Target, acyl-CoA-binding protein from Glomeraceae: MTDINRSAEFDAAAKEFEEVVKNHNPSDEDKLEGYALFKQGSFGDNTKPEPGFFARTDKAKWNAYNTKKGITPEDAQKQYVDFVAKMKEKYGS

Starting antibody Fv, with heavy chain (HC) and light chain (LC) each numbered sequentially: VH: QVQLVQSGAEVKKPGASVKVSCKASGYTFIFSYINWMRQAPGQGLEWMGWIDIFFRIATYADKFQGRVTFTLDTSISTAYMELSRLRSDDTAVYYCARAHDMEGGYIIDYWGQGTLVTVSS VL: DVVMTQSPLSLPVTLGQPASISCRSSQSVLESDGDNKLHWYLQKPGQSPQLLIYLASNRFSGVPDRFSGSGSGTDFTLKISRVEAEDVGVYYCMQDFQHPYTFGQGTKLEIK

This is the structural model for those sequences.
Amino acid sequence: MTDINRSAEFDAAAKEFEEVVKNHNPSDEDKLEGYALFKQGSFGDNTKPEPGFFARTDKAKWNAYNTKKGITPEDAQKQYVDFVAKMKEKYGS
Amino acid sequence: QVQLVQSGAEVKKPGASVKVSCKASGYTFIFSYINWMRQAPGQGLEWMGWIDIFFRIATYADKFQGRVTFTLDTSISTAYMELSRLRSDDTAVYYCARAHDMEGGYIIDYWGQGTLVTVSS
Amino acid sequence: DVVMTQSPLSLPVTLGQPASISCRSSQSVLESDGDNKLHWYLQKPGQSPQLLIYLASNRFSGVPDRFSGSGSGTDFTLKISRVEAEDVGVYYCMQDFQHPYTFGQGTKLEIK
Repeated sequence: MTDINRSAEFDAAAKEFEEVVKNHNPSDEDKLEGYALFKQGSFGDNTKPEPGFFARTDKAKWNAYNTKKGITPEDAQKQYVDFVAKMKEKYGS
Repeated sequence: QVQLVQSGAEVKKPGASVKVSCKASGYTFIFSYINWMRQAPGQGLEWMGWIDIFFRIATYADKFQGRVTFTLDTSISTAYMELSRLRSDDTAVYYCARAHDMEGGYIIDYWGQGTLVTVSS
Repeated sequence: DVVMTQSPLSLPVTLGQPASISCRSSQSVLESDGDNKLHWYLQKPGQSPQLLIYLASNRFSGVPDRFSGSGSGTDFTLKISRVEAEDVGVYYCMQDFQHPYTFGQGTKLEIK
């Protein structure tokens, strides 16, 4: 297991994004991008097997997370902070 | 401090419906699942299904398909379980529990306090 | 359905002595990534279940180190190195390898 330090800005952005989703229910595309960056910033590269054929929502999450492979956890955290700022502007927080 | 707080005990007649609430706090609600289990008096635990908070899509155990509905009000971080056409053998304590994204997947870690539903004529 | 079978179902133990609980699944719960999708819960009298061990061998936060889990595939064991009074309750294994998620029948641990 790899210990990944989470910046205070990353943790604050996660709370902010929760409010955006709670109050506005963004598009599935925007939610998946947020999920993917959060997972990459929290855990690094996706190491889980692709979900089975009938696990459709898990597959969408897995696919999104898998697109972030190779981005360092630190860079993913920075990208997540920027992403959440964009979501707050787009949806009005 | 993760907390799941459920609604209070219910007494119902056969044929009625019951709706149990589960209010979550202390964690990021949208990146988790809520599982529902029940435990008949003196019996073991039975999984009823789960709801993906992120996509708002429920999966039900086959035994309960057609009688149970899971819903959400994300504005108040609350999940609901409604069980219809109640029978006496539905008498049980009903639990919500979160499945949290850990390194090994979504694992059920924290449970609500339980809600006793009694079905009697 | 994956059937989870625990033994023993009743486990009287002398305080301070070790305890061991077996859980067997009707099919392997070992995922292709090497994780065993098997978890242990304790339900103390009058309480809701609490997670003890996840993925067969990982101790959950706050769980004392006298609890340990082992096993792979179909055969799993929960051990308590020295039973304390607070350990009384019903122990359940549970698999989340496939739907429906299923629990063992429970093992009631009591102090002699």

All structures and outcomes here are computed predictions, and none has been measured in a lab.

## Design 1

Should we expect HC R56Q/Y106W to leave the starting design's binding intact, or change it?

Prediction: Leave it about intact, so neither swap is kept. HC Q56 removes a positive charge near target K31, and HC W106 rests against target Y35 and K61, which the tyrosine only grazed. Among other shifts, HC F54 loses target Y35, so gains and losses may cancel.

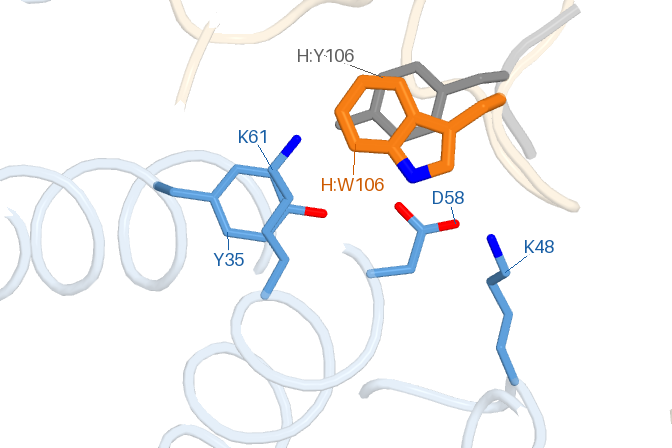
HC Y106W near target Y35 and K61, with the old side chain gray, the new one orange and target residues blue. Here and below, any dashes link polar atoms that lie close in one sampled model; the discussion ignores those that don't recur across predictions.

## Design 2

Is HC Y33D/D101Q predicted to retain less affinity than the starting design?

Prediction: Yes, it retains less. HC Y33 hydrogen-bonded to target D58, and HC D101 formed a salt bridge with target K39. The variant cannot be placed reliably. An aspartate facing target D58 may be repelled, but either swap could be responsible.

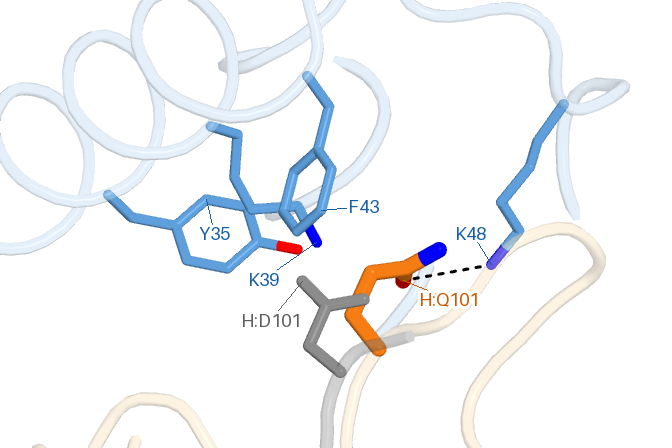
HC D101Q near target Y35 and K39.

## Design 3

With HC F54L, does the modelled binder become less sticky toward the target?

Prediction: No, it becomes far stickier and is now the best design so far. The leucine keeps the packing and backbone hydrogen bond to target K31, trading target L32, Y35 and K61 for V21. HC I30, F31 and F55 gain contacts with target F17, G34 and K31, respectively, suggesting that a smaller side chain lets both loops settle against the helices.

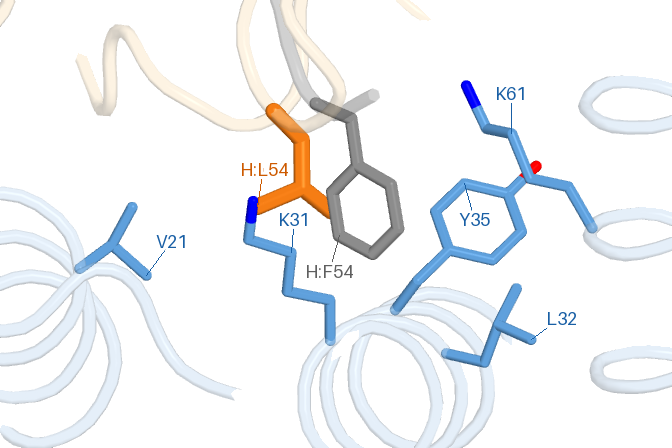
HC F54L near target V21, K31 and Y35.

## Design 4

What verdict describes the expected binding consequence of HC F29R/I30K?

Prediction: Decline. The drop is large, and no dependable binding position emerges. HC F29 made a backbone hydrogen bond to target E18, while HC I30 lay against target F17, E18 and V21. Positive charges probably suit this partly hydrophobic patch poorly, despite its glutamate.

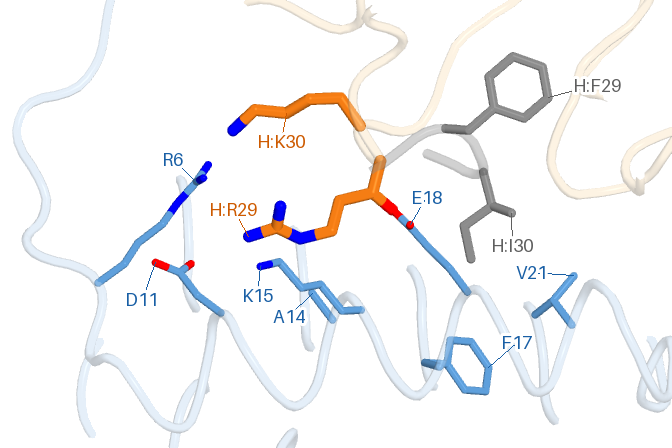
HC F29R/I30K near target F17, E18 and V21.

## Design 5

Does HC L54F with LC D33A gain or lose predicted affinity?

Prediction: It loses a great deal, and its placement becomes uncertain. HC L54 contacted target V21 and K31, and LC D33 touched target P49. Restoring the phenylalanine undoes the gain of design 3, and the alanine may add to the cost.

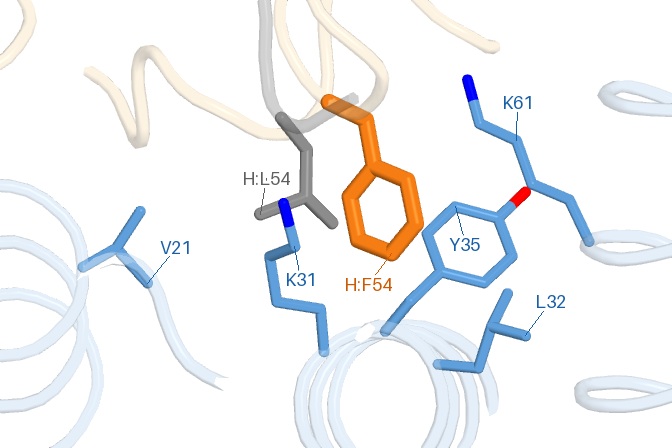
HC L54F near target V21, K31 and Y35.

## Design 6

How would HC F31I with LC D33E change the modelled interaction?

Prediction: It would weaken it greatly. HC I31 keeps target Y35 and F38 but loses F17 and G34, LC E33 lets go of target P49, and the binder shifts. Isoleucine may be unable to fill the space of a flat ring, though the two swaps are not separated.

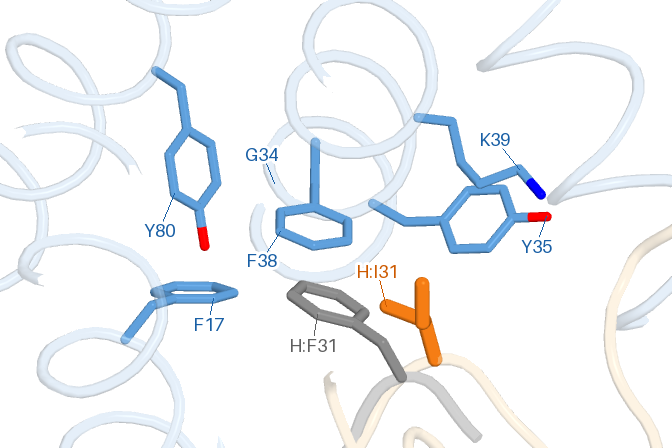
HC F31I near target F17, G34, Y35 and F38.

## Design 7

Should we expect HC I30K alone to leave binding intact, or change it?

Prediction: Change it, much for the worse. With the isoleucine that met target F17, E18 and V21 replaced, the complex has no trustworthy arrangement. Burying a charge there is probably costly, and this swap could by itself account for design 4.

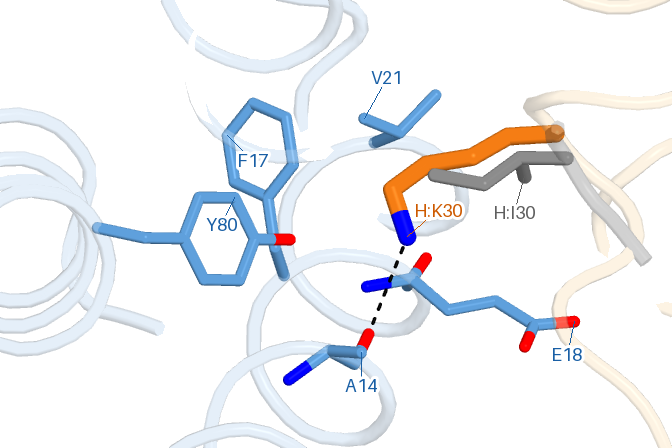
HC I30K near target F17, E18 and V21.

## Design 8

Does HC F31P retain less computed affinity than the best design so far?

Prediction: Yes, it retains less. The phenylalanine reached target F17, G34, Y35 and F38, whereas proline reaches only Y35. HC I30 also loses target F17. Proline likely leaves this aromatic pocket underfilled and may distort the loop.

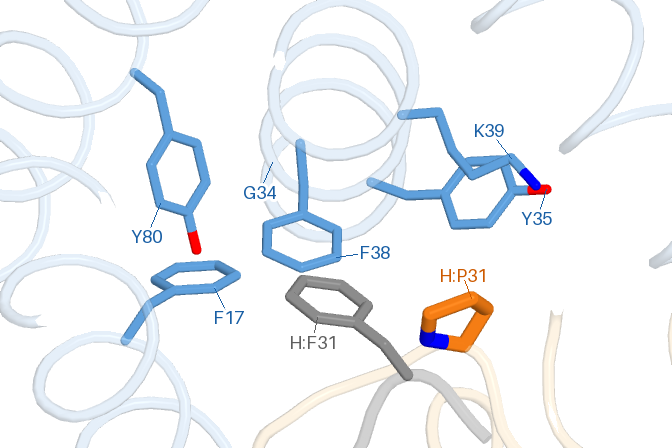
HC F31P near target F17, Y35 and F38.

## Design 9

With HC F31V/E103L, is the binder expected to become less sticky?

Prediction: Yes, less sticky. HC V31 loses steady contact with the aromatic pocket, as HC L103 does with target M1. HC L54 gains target Y35, and LC D33 and D35 gain salt bridges to target K48, without making up the difference. The decline fits a need for the ring at HC 31, although both swaps may contribute.

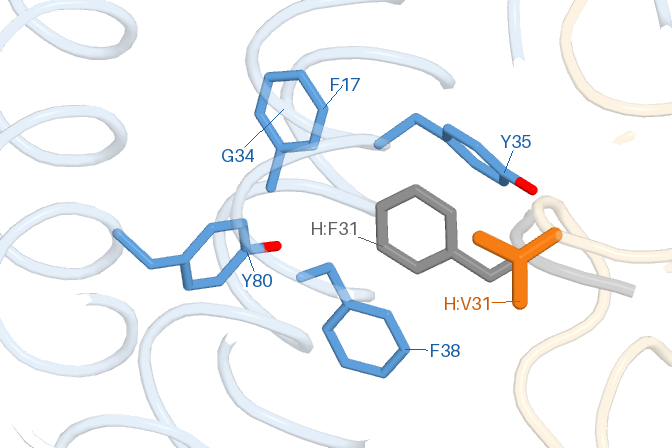
HC F31V near target F17, Y35 and F38.

## Design 10

What is the predicted binding consequence of HC T28L/F55L?

Prediction: Improvement. The gain is large, and both swaps join HC F54L in the best design so far. HC T28 only brushed target A14 and E18, while the leucine lies across A14, K15, E18 and F38. At HC 55, leucine keeps target L32 but gives up D28, K31, T57 and K61.

Elsewhere, HC L54 gains target Y35, HC F31 loses target G34, and framework HC T74 hydrogen-bonds to the backbone of target K22. Broader nonpolar contact at HC 28 is a plausible cause, but neither swap is tested alone.

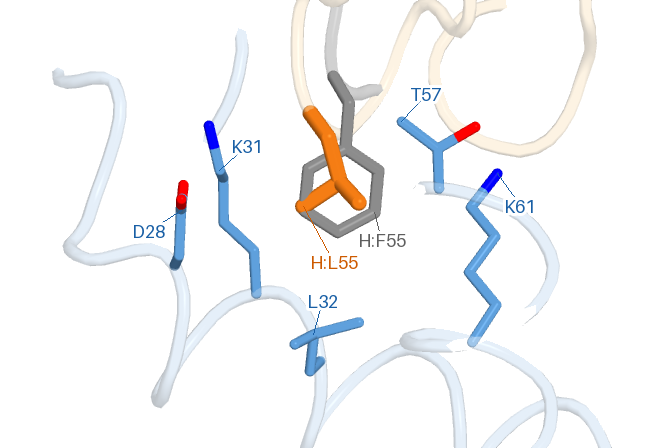
HC F55L near target D28, L32 and K61.

## Design 11

Does HC L54W with LC E31Y gain or lose computed affinity?

Prediction: It loses heavily. HC W54 keeps target K31, Y35 and K61, adding F17 and another hydrogen bond to K31. However, HC I30 and F31 both lose target F17, and HC L28 loses target A14. LC Y31 only skims target P49, where the glutamate sat firmly. The bulky tryptophan may displace its neighbours, though the LC swap could also matter.

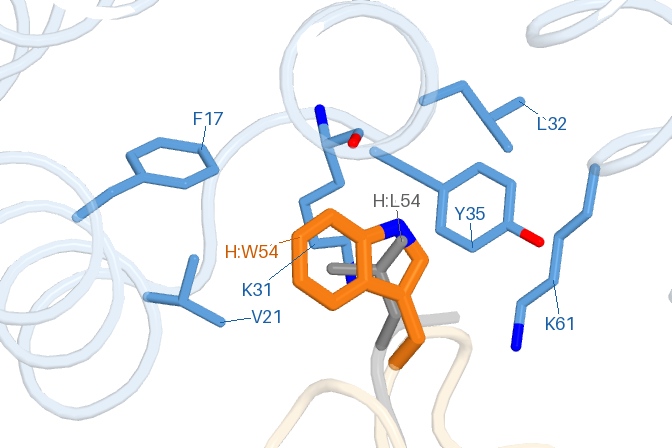
HC L54W near target F17, K31, Y35 and K61.

## Design 12

How would HC Y33R/M102H change the predicted interaction?

Prediction: It would strengthen it, and both swaps enter the best design so far. HC Y33 had only slight contact with target D58 and K61, whereas arginine forms a salt bridge with D58, at the price of lying near positive K61. HC H102 grazes target K39 and F43, where methionine had no lasting contact, and HC W50 gains target T57. The charge pair may explain the gain, but it is not isolated.

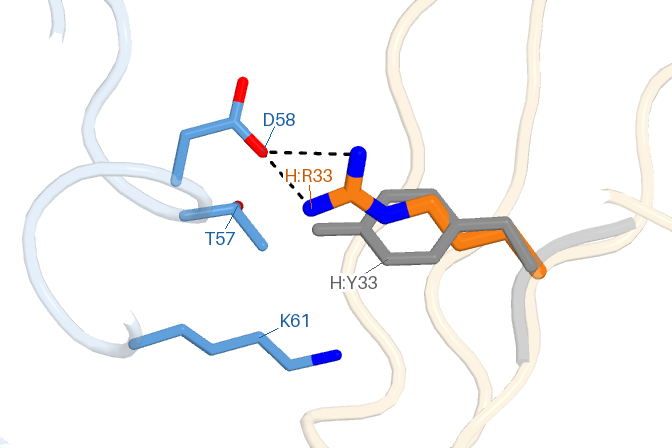
HC Y33R near target T57, D58 and K61.

## Design 13

Should we expect LC S32P to leave binding intact, or change it?

Prediction: Leave it about intact, and the swap is not kept. Serine and proline both make only glancing contact with target P49, so this position probably contributes little.

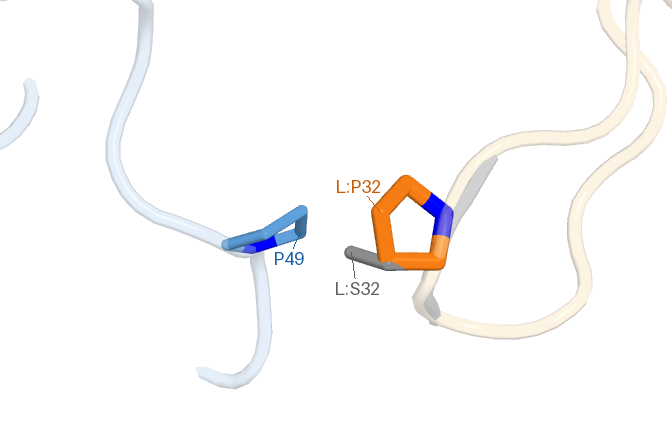
LC S32P near target P49.

## Design 14

Is HC D101V/E103F expected to retain less affinity than the best design so far?

Prediction: No, it retains about the same, and neither swap is kept. HC V101 still touches target K39 but loses that salt bridge and the hydrogen bond to target Y35. HC F103 keeps target M1 and F43 and adds T47, while HC H102 and F103 gain backbone hydrogen bonds to target K39. These may offset the losses, or the salt bridge may matter little.

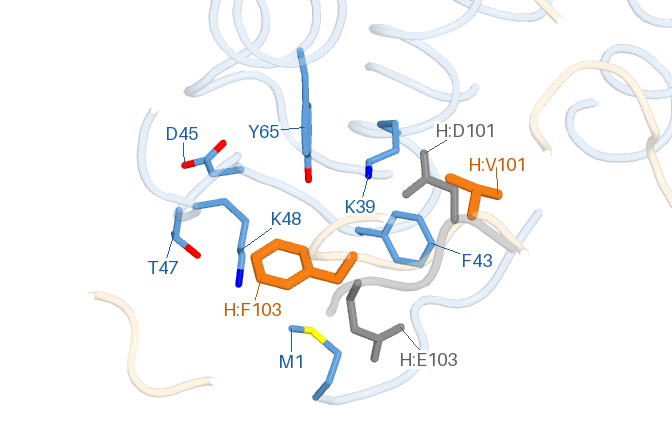
HC D101V/E103F near target M1, K39, F43 and T47.

## Design 15

With HC E103F alone, does the modelled binder become less sticky?

Prediction: No, it is about equally sticky, and the glutamate stays. Phenylalanine keeps target M1 but loses F43. That such different side chains fare alike suggests a tolerant position.

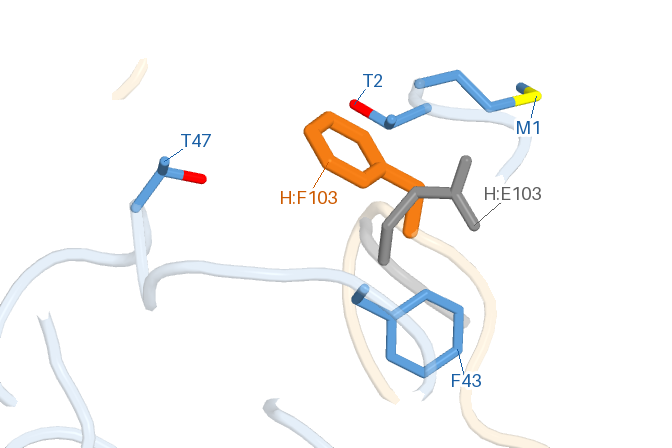
HC E103F near target M1 and F43.

## Design 16

What verdict describes the computed binding consequence of HC L28H/E103D?

Prediction: Decline. HC H28 keeps target A14 and K15 and hydrogen-bonds to E18, but no longer packs against E18 or F38. HC I30 loses its backbone hydrogen bond to target E18. The shorter HC D103 leaves target M1 and F43 and scarcely reaches K48. Lost packing at either site could be responsible.

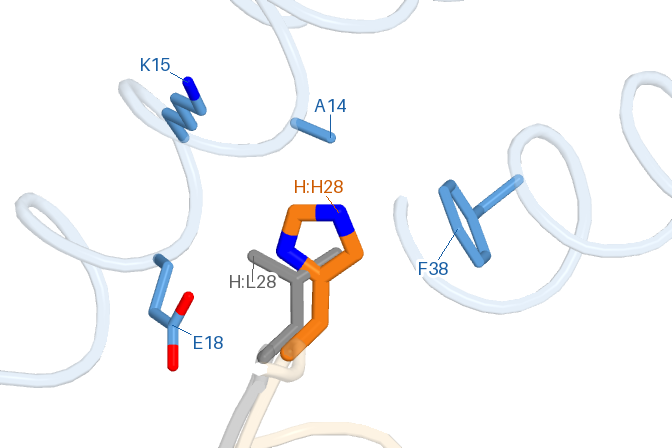
HC L28H near target A14, K15, E18 and F38.

## What this target wants

The overall best is design 12, which carries HC T28L/Y33R/F54L/F55L/M102H and is predicted to bind far better than the start.

Its sequence: VH: QVQLVQSGAEVKKPGASVKVSCKASGYLFIFSRINWMRQAPGQGLEWMGWIDILLRIATYADKFQGRVTFTLDTSISTAYMELSRLRSDDTAVYYCARAHDHEGGYIIDYWGQGTLVTVSS VL: DVVMTQSPLSLPVTLGQPASISCRSSQSVLESDGDNKLHWYLQKPGQSPQLLIYLASNRFSGVPDRFSGSGSGTDFTLKISRVEAEDVGVYYCMQDFQHPYTFGQGTKLEIK

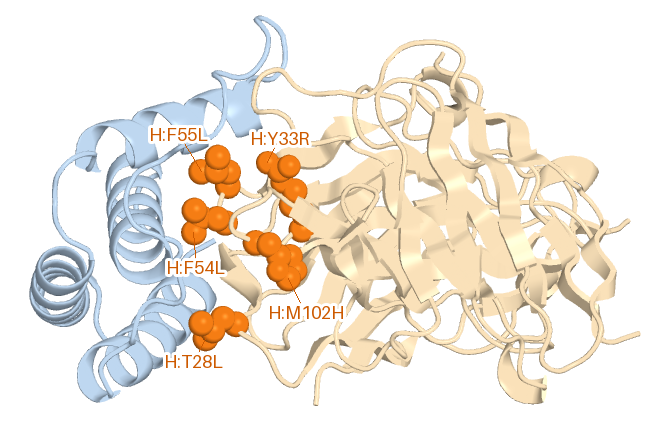
The final complex, with the target pale blue, the binder pale orange and side chains that differ from the start as orange spheres.

The predictions favor well-fitted hydrophobic side chains against the target's helices. The clearest cases are isoleucine at HC 30 against target F17 and V21, phenylalanine at HC 31 among target F17, Y35 and F38, and leucine at HC 54 beside target K31 and Y35. Leucines at HC 28 and 55 are favored as a pair, as is arginine at HC 33, facing target D58, together with histidine at HC 102.

Around this core, HC D52 pairs with target K61, HC D101 with target K39, and LC D33 and D35 with target K48, though none is shown to be essential. LC 32 tolerates proline, and HC 103 tolerates phenylalanine.

The predictions argue against lysine at HC 30, smaller side chains at HC 31 and large aromatics at HC 54. On the weaker evidence of paired swaps, they also discourage aspartate at HC 33 and histidine at HC 28.